A tyrosine on a strand of fungal pirin lies among phenylalanines and prolines, with arginines nearby, in the site chosen here for an 86-residue minibinder. Structures and outcomes alike came from computational prediction, and none was measured in an assay.

Target sequence: MFSRIAQSFKKETAPPTSKIHRSTRNMSSKPSTTTMFRGLPVIPDETYTTNTPRKISKSFLAAEVEEGVGMRVRRGIGLARLPHLSPFIMLDHFNSTFGNDMDASAPDHPHRGQETISYIISGGVDHEDFAGNRGTLEAGDLQFMTAGRGIMHSEIPIHNGNGEPNVGMQLWVDLPKELKYCEPRYRDLKAKEIPEAVEDGGSGLAFGVESKKELSYTPVWYLHFTVQPGGSLHQSLPQTWNAFAYVLEGAIQVSNGSDAEAPSRSIGQFHMAVFEQEGDSVSISVSADAKEAANFILVAGLPLDQPIVQYGPFVVTSREEVQQAVRDFRRGENGFERAVGWVSENSKSRRNSVVV

Starting binder: MTYEEWEELFEGDFDEVQEKRLKLIKELIKEIADELKELGIEVDVDPELNGDGLIIIDVSSSNKDEDAVDEFWDKLDKNPIIKRFF

Folding the sequences together gives this model.
Amino acid sequence: MFSRIAQSFKKETAPPTSKIHRSTRNMSSKPSTTTMFRGLPVIPDETYTTNTPRKISKSFLAAEVEEGVGMRVRRGIGLARLPHLSPFIMLDHFNSTFGNDMDASAPDHPHRGQETISYIISGGVDHEDFAGNRGTLEAGDLQFMTAGRGIMHSEIPIHNGNGEPNVGMQLWVDLPKELKYCEPRYRDLKAKEIPEAVEDGGSGLAFGVESKKELSYTPVWYLHFTVQPGGSLHQSLPQTWNAFAYVLEGAIQVSNGSDAEAPSRSIGQFHMAVFEQEGDSVSISVSADAKEAANFILVAGLPLDQPIVQYGPFVVTSREEVQQAVRDFRRGENGFERAVGWVSENSKSRRNSVVV
Amino acid sequence: MTYEEWEELFEGDFDEVQEKRLKLIKELIKEIADELKELGIEVDVDPELNGDGLIIIDVSSSNKDEDAVDEFWDKLDKNPIIKRFF
């Protein structure tokens, strides 16, 4: 898996990791909208190629919105222009330079039915949940959280005092219907555990999340690139997976399909580029005349053949399940027992330290 | 937010809440379309609920002006009310 992350960059890959391969040849089929084995999506066995670069289906500037308490974010997925991109439910880019308050945070909030991937680029985040699990994510860290049947938690940026901005990404990933009521869990990867590839002509910090039960139930590739002026890459993607890029700094030129005479698309800072599912790869370059490197993420995931019915923080498949989630939350049942009256210690500390 | 504040946000029947949201979105869309029209930018917007109670917004330009469609999306996505519906 990791050896294919930066195919246009030559790099010794991370040490071998376990590879989950669930061929459709092995097990009984279930009648469902997605091929499943023991309630998990089956990941096809395939060879990754770069022969037919994908077209861009849409691109747009991620709009600034306010979330949590005084937190301004840029949202790429989860607004009217792109409500969902299965399996992705929401993508937020937080950056303390967006005019956030000093106390900007995502305090005490519930989830059901999704997973989240939090990626800290600069600064850090303190997190706490209603079971008393606590921790700190630092620059370069990834956190995988499965909300499953229910969680209530807080995420509070750290001020480290050195003037560095707090920058990170939060991605919501849908769970297969059969797993929406599983037990919550966390899995953290520290920056040093994440594979990196560095090549001439482009500094590629690329990391991929292998589609393992240990990290996320829904298969996702999460890649972060830095490409120097005049650099290029050709990145394979699993066939049929939905994919997008989001530009953090600089601008990229994206090949718009296989037609060599079609003009490339320029995608600038804070823009989303959503790819068509047709094709096996994306082709990206940075102009030799660029004044700075381009810094962007490329994310791909296995689409789930199921309805998405979202009601605030609850991501389910039917209106009946929304009603159940609301009842369960309000009654403190079926995964929300610890939510009733819960106030995080992190939120208590902030309330006690608020300037009068 | 506290547990109690979250509990209050979930009060009410899902279908009724979504119908109220659709009404608010229609009003917002009319305001945005009127603002754009004063700038000489015309769009056709048709919001509706689908069979699962999800709000679908379909945007087009009568003169096939893709910049007009993009301008509409930019205004809609920046509106504070819309963030609570998606």

That tyrosine was pirin's Y311. In the starting model, the binder's first two helices lay against it and the neighbouring P313, F329 and R330, while its later helices met the pirin loop around A80 and R81. Each trial altered the best design so far, called the reference, and all substitutions were in the binder.

## Trial 1: G51L and D77E

Once G51L and D77E were made, the predicted interaction was about as strong as in the reference. Binder position 51 still hydrogen-bonded to pirin's R319 through its backbone. E77, like the shorter aspartate, lay against pirin's L79 and bonded to the backbone of A80. The pose shifted, but both positions kept their roles, which may explain the tolerance. Neither substitution was retained.

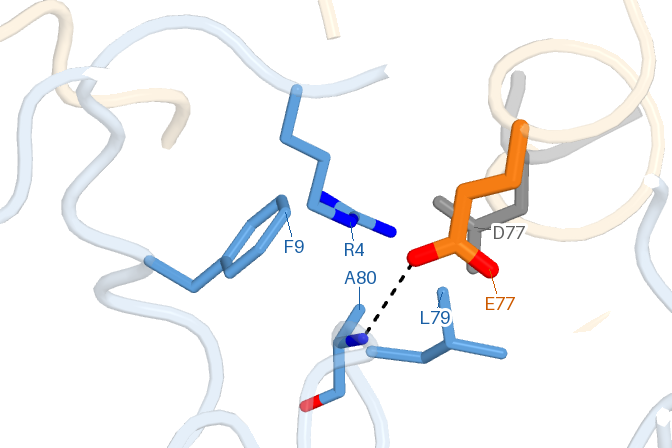
D77E near pirin's L79 and A80, with the old binder laid onto the new pose, the old side chain gray, the new one orange and target residues blue. These views use one predicted model apiece and draw its polar contacts as dashes; a bond that most other predictions lack is treated as absent in the text.

## Trial 2: Y3E

The predicted verdict on Y3E was greatly reduced binding. The tyrosine had rested against pirin's M152, F329 and A339 to G341, and hydrogen-bonded to the backbone of F329 and R330. The variant could not be placed reliably and was discarded. A charged glutamate was probably a poor replacement for a ring in these largely nonpolar surroundings.

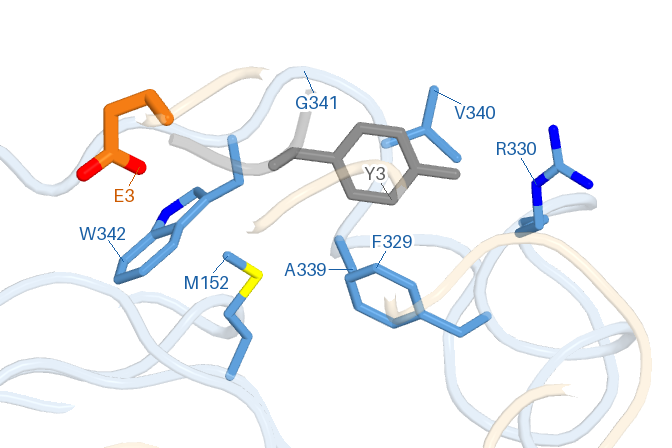
Y3E near pirin's M152, F329 and R330, with the variant laid onto the earlier design's pose.

## Trial 3: E11Y

For E11Y, predicted binding was much higher. The glutamate, in the binder's first helix, had only grazed pirin's R330. The tyrosine packed against both F329 and R330, and its backbone hydrogen-bonded to R330. An aromatic ring can suit both a phenylalanine and the flat, charged end of an arginine, a plausible source of the gain. The pose also moved, taking binder Y3 away from pirin's M152 and F329 and onto P107 and R351. This design became the reference.

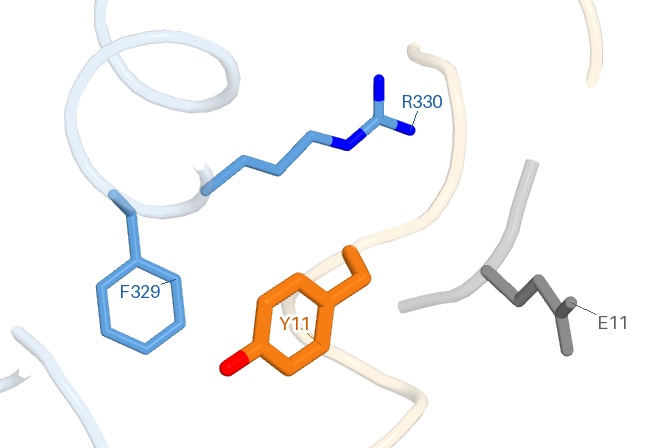
E11Y beside pirin's F329 and R330, with the old binder laid onto the new pose.

## Trial 4: K83P

As far as predicted binding went, K83P was highly detrimental. The lysine, in the binder's fourth helix, had contacted pirin's E64 and V65 and hydrogen-bonded to the E64 backbone. Proline made only marginal contact with E67, and in the shifted pose binder F14 left pirin's R319. Lacking a backbone amide hydrogen, proline may have distorted the helix. It was not kept.

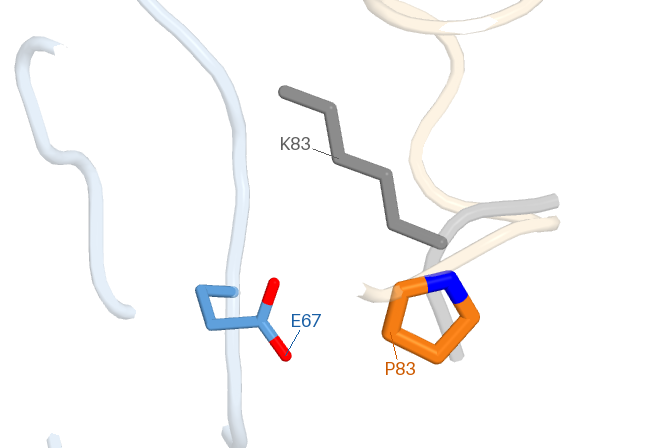
K83P near pirin's E67, with the old binder laid onto the new pose.

## Trial 5: F14A

Once F14A was made, the modelled interaction was severely undermined. The phenylalanine, in the binder's second helix, had nestled against pirin's Y311, R319 and V322. With alanine, no dependable arrangement of the complex emerged, presumably because a methyl group could not fill the space left by the ring. F14 stayed.

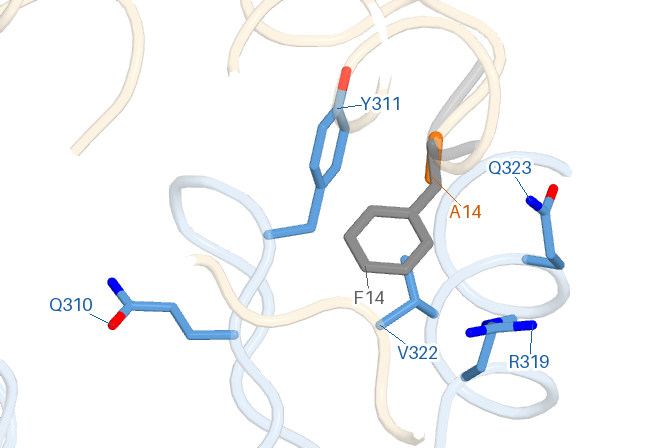
F14A among pirin's Y311, R319 and V322.

## Trial 6: R21E

The computed verdict on R21E was sharply reduced binding, and the variant, whose position on pirin was uncertain, was dropped. The arginine had scarcely reached pirin's Y311, so the contacts did not explain the loss. Reversing the charge may have disturbed the binder's second helix or its wider electrostatics.

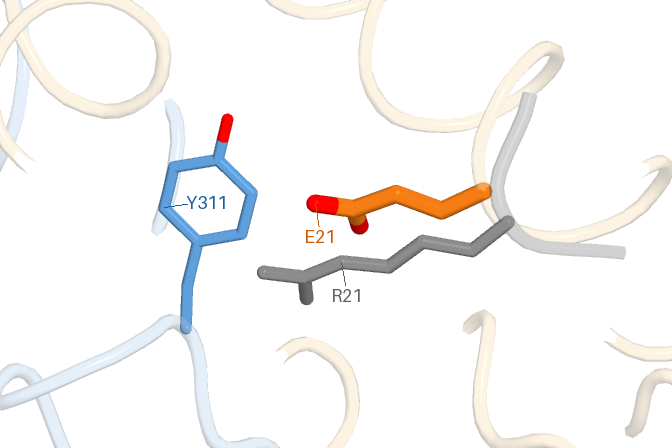
R21E near pirin's Y311.

## Trial 7: V17R

For V17R, predicted binding was much lower. The valine, also in the second helix, had packed against pirin's Y311, which the arginine only brushed. Binder Y3 and W6 lost contacts too, although others formed elsewhere. A compact nonpolar side chain appeared to suit this spot better than a long, charged one, and V17 remained.

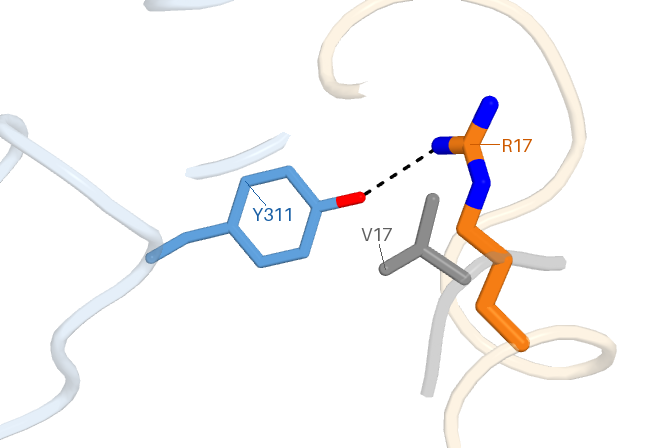
V17R beside pirin's Y311.

## Trial 8: F10L and K83S

In terms of predicted binding, F10L together with K83S was beneficial. Leucine kept the phenylalanine's contacts with pirin's P110 and F329, exchanged H109 and P313 for F314, and added a backbone hydrogen bond to R330. Serine stayed against pirin's V65 but lost the lysine's contacts with E64. Neither substitution was tested alone, so the gain could not be apportioned. That lysine was dispensable here supported the idea that proline had harmed the backbone. Both substitutions entered the reference.

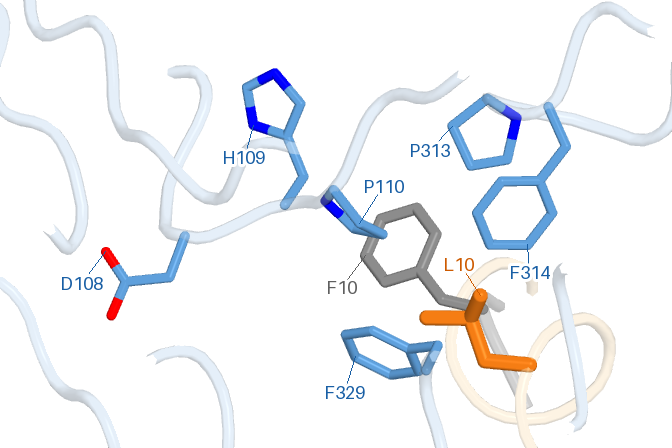
F10L among pirin's P110, P313, F314 and F329.

## Trial 9: F86N

Once F86N was made, the predicted interaction was essentially preserved. The binder's terminal phenylalanine had lain against pirin's L79 and A80. Asparagine instead hydrogen-bonded to the backbone of G78 and contacted Q310, so new polar interactions may have offset the lost packing. The reference kept F86.

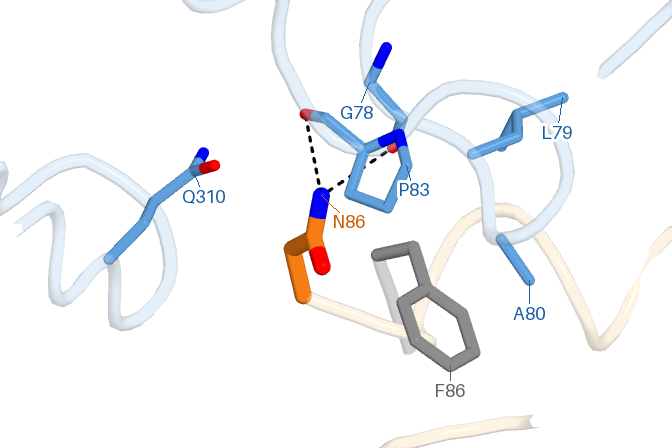
F86N near pirin's G78, L79, A80 and Q310.

## Trial 10: T2H and L54K

The predicted verdict on T2H with L54K was roughly unchanged binding. Histidine weakened the threonine's contact with pirin's E66. On the binder's second strand, lysine gave up the leucine's packing against pirin's V309 and hydrogen-bonded to H84 and the backbone of I308. Gains and losses may have cancelled, and the pair was not carried forward.

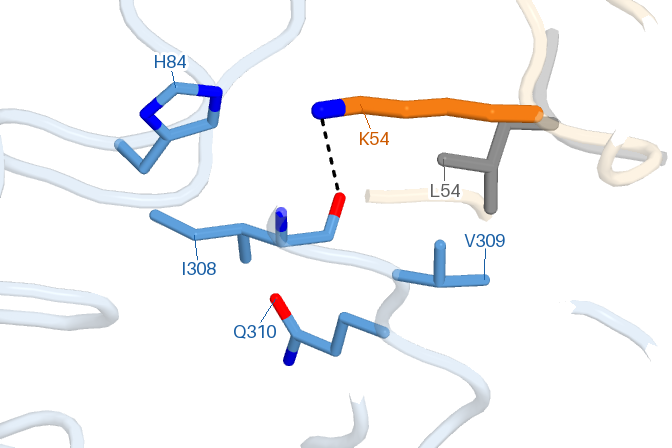
L54K near pirin's H84, I308 and V309.

## Trial 11: D77L and F86M

For D77L with F86M, computed binding was far lower, and the complex could not be modelled with confidence. In the reference, binder D77 contacted pirin's A63 and formed a salt bridge with R81, while F86 lay on L79 and A80. Leucine could not form that bridge, and position 86 had tolerated asparagine, which cast suspicion on D77L without isolating it. Both were discarded.

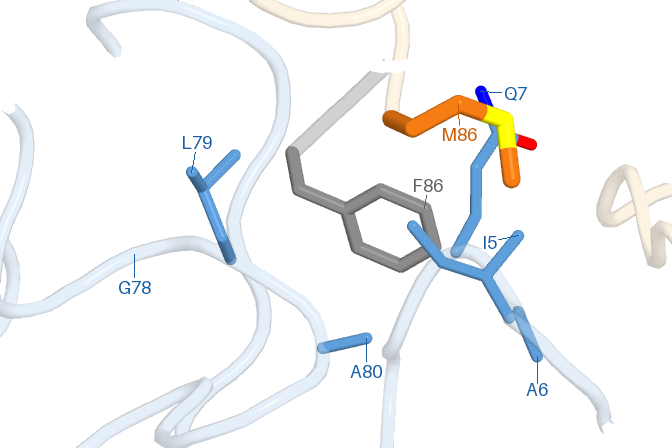
F86M near pirin's G78, L79 and A80.

## Trial 12: L54Q

As far as modelled binding went, L54Q was beneficial. Glutamine retained the leucine's packing against pirin's V309 and added a hydrogen bond to the backbone of Q310. Lysine had also formed hydrogen bonds but had lost V309, so the advantage probably lay in doing both at once, although contacts around the binder's first helix changed as well. This design became the reference.

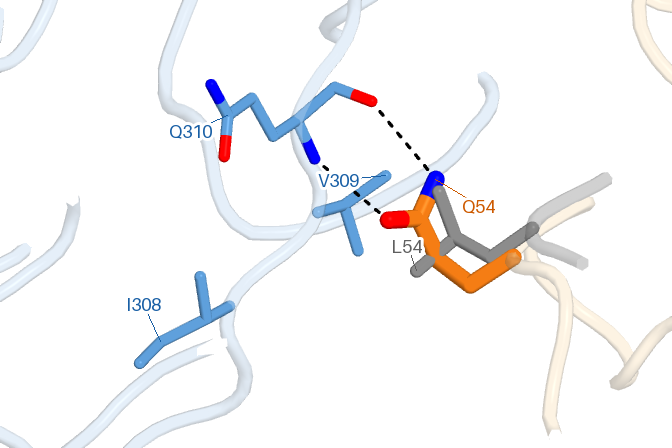
L54Q beside pirin's I308, V309 and Q310.

## Trial 13: F14H

Once F14H was made, the predicted interaction was weakened, though less than with alanine. Histidine touched the same pirin residues as phenylalanine, namely Y311, R319 and V322. Its smaller, more polar ring probably filled the space less well, and F14 was retained.

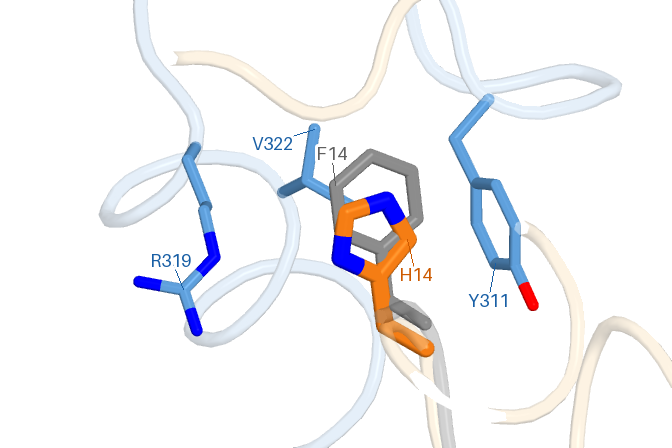
F14H among pirin's Y311, R319 and V322.

## The resulting design

The best design came from trial 12 and carried F10L, E11Y, L54Q and K83S. Its interface was modelled with confidence, and its predicted binding was far better than that of the starting binder.

Final binder: MTYEEWEELLYGDFDEVQEKRLKLIKELIKEIADELKELGIEVDVDPELNGDGQIIIDVSSSNKDEDAVDEFWDKLDKNPIISRFF

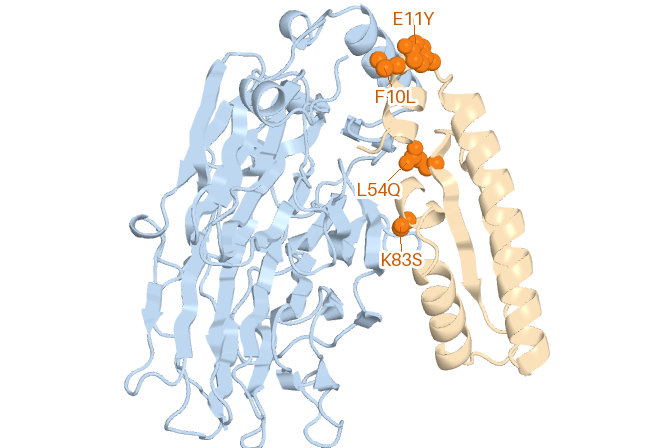
The whole final complex, with pirin pale blue, the binder pale orange and side chains that differ from the start as orange spheres.

The predictions favoured nonpolar packing around pirin's Y311, with phenylalanine at binder position 14 and a compact valine at 17. Near pirin's F329 and R330 they favoured tyrosine over glutamate at binder positions 3 and 11, although neither tyrosine made direct contact in the final model. There, binder W6 and L9 covered F329, and the backbone around position 10 held R330.

At binder position 54, the preferred side chain was glutamine, which both packed on pirin's V309 and bonded to the adjacent backbone. Binder aspartates 70, 74 and 77 paired with pirin's R81, although their individual worth was not established. The predictions argued against a smaller or more polar residue at binder position 14, arginine at 17, glutamate at 21, proline at 83, and the combination of D77L with F86M.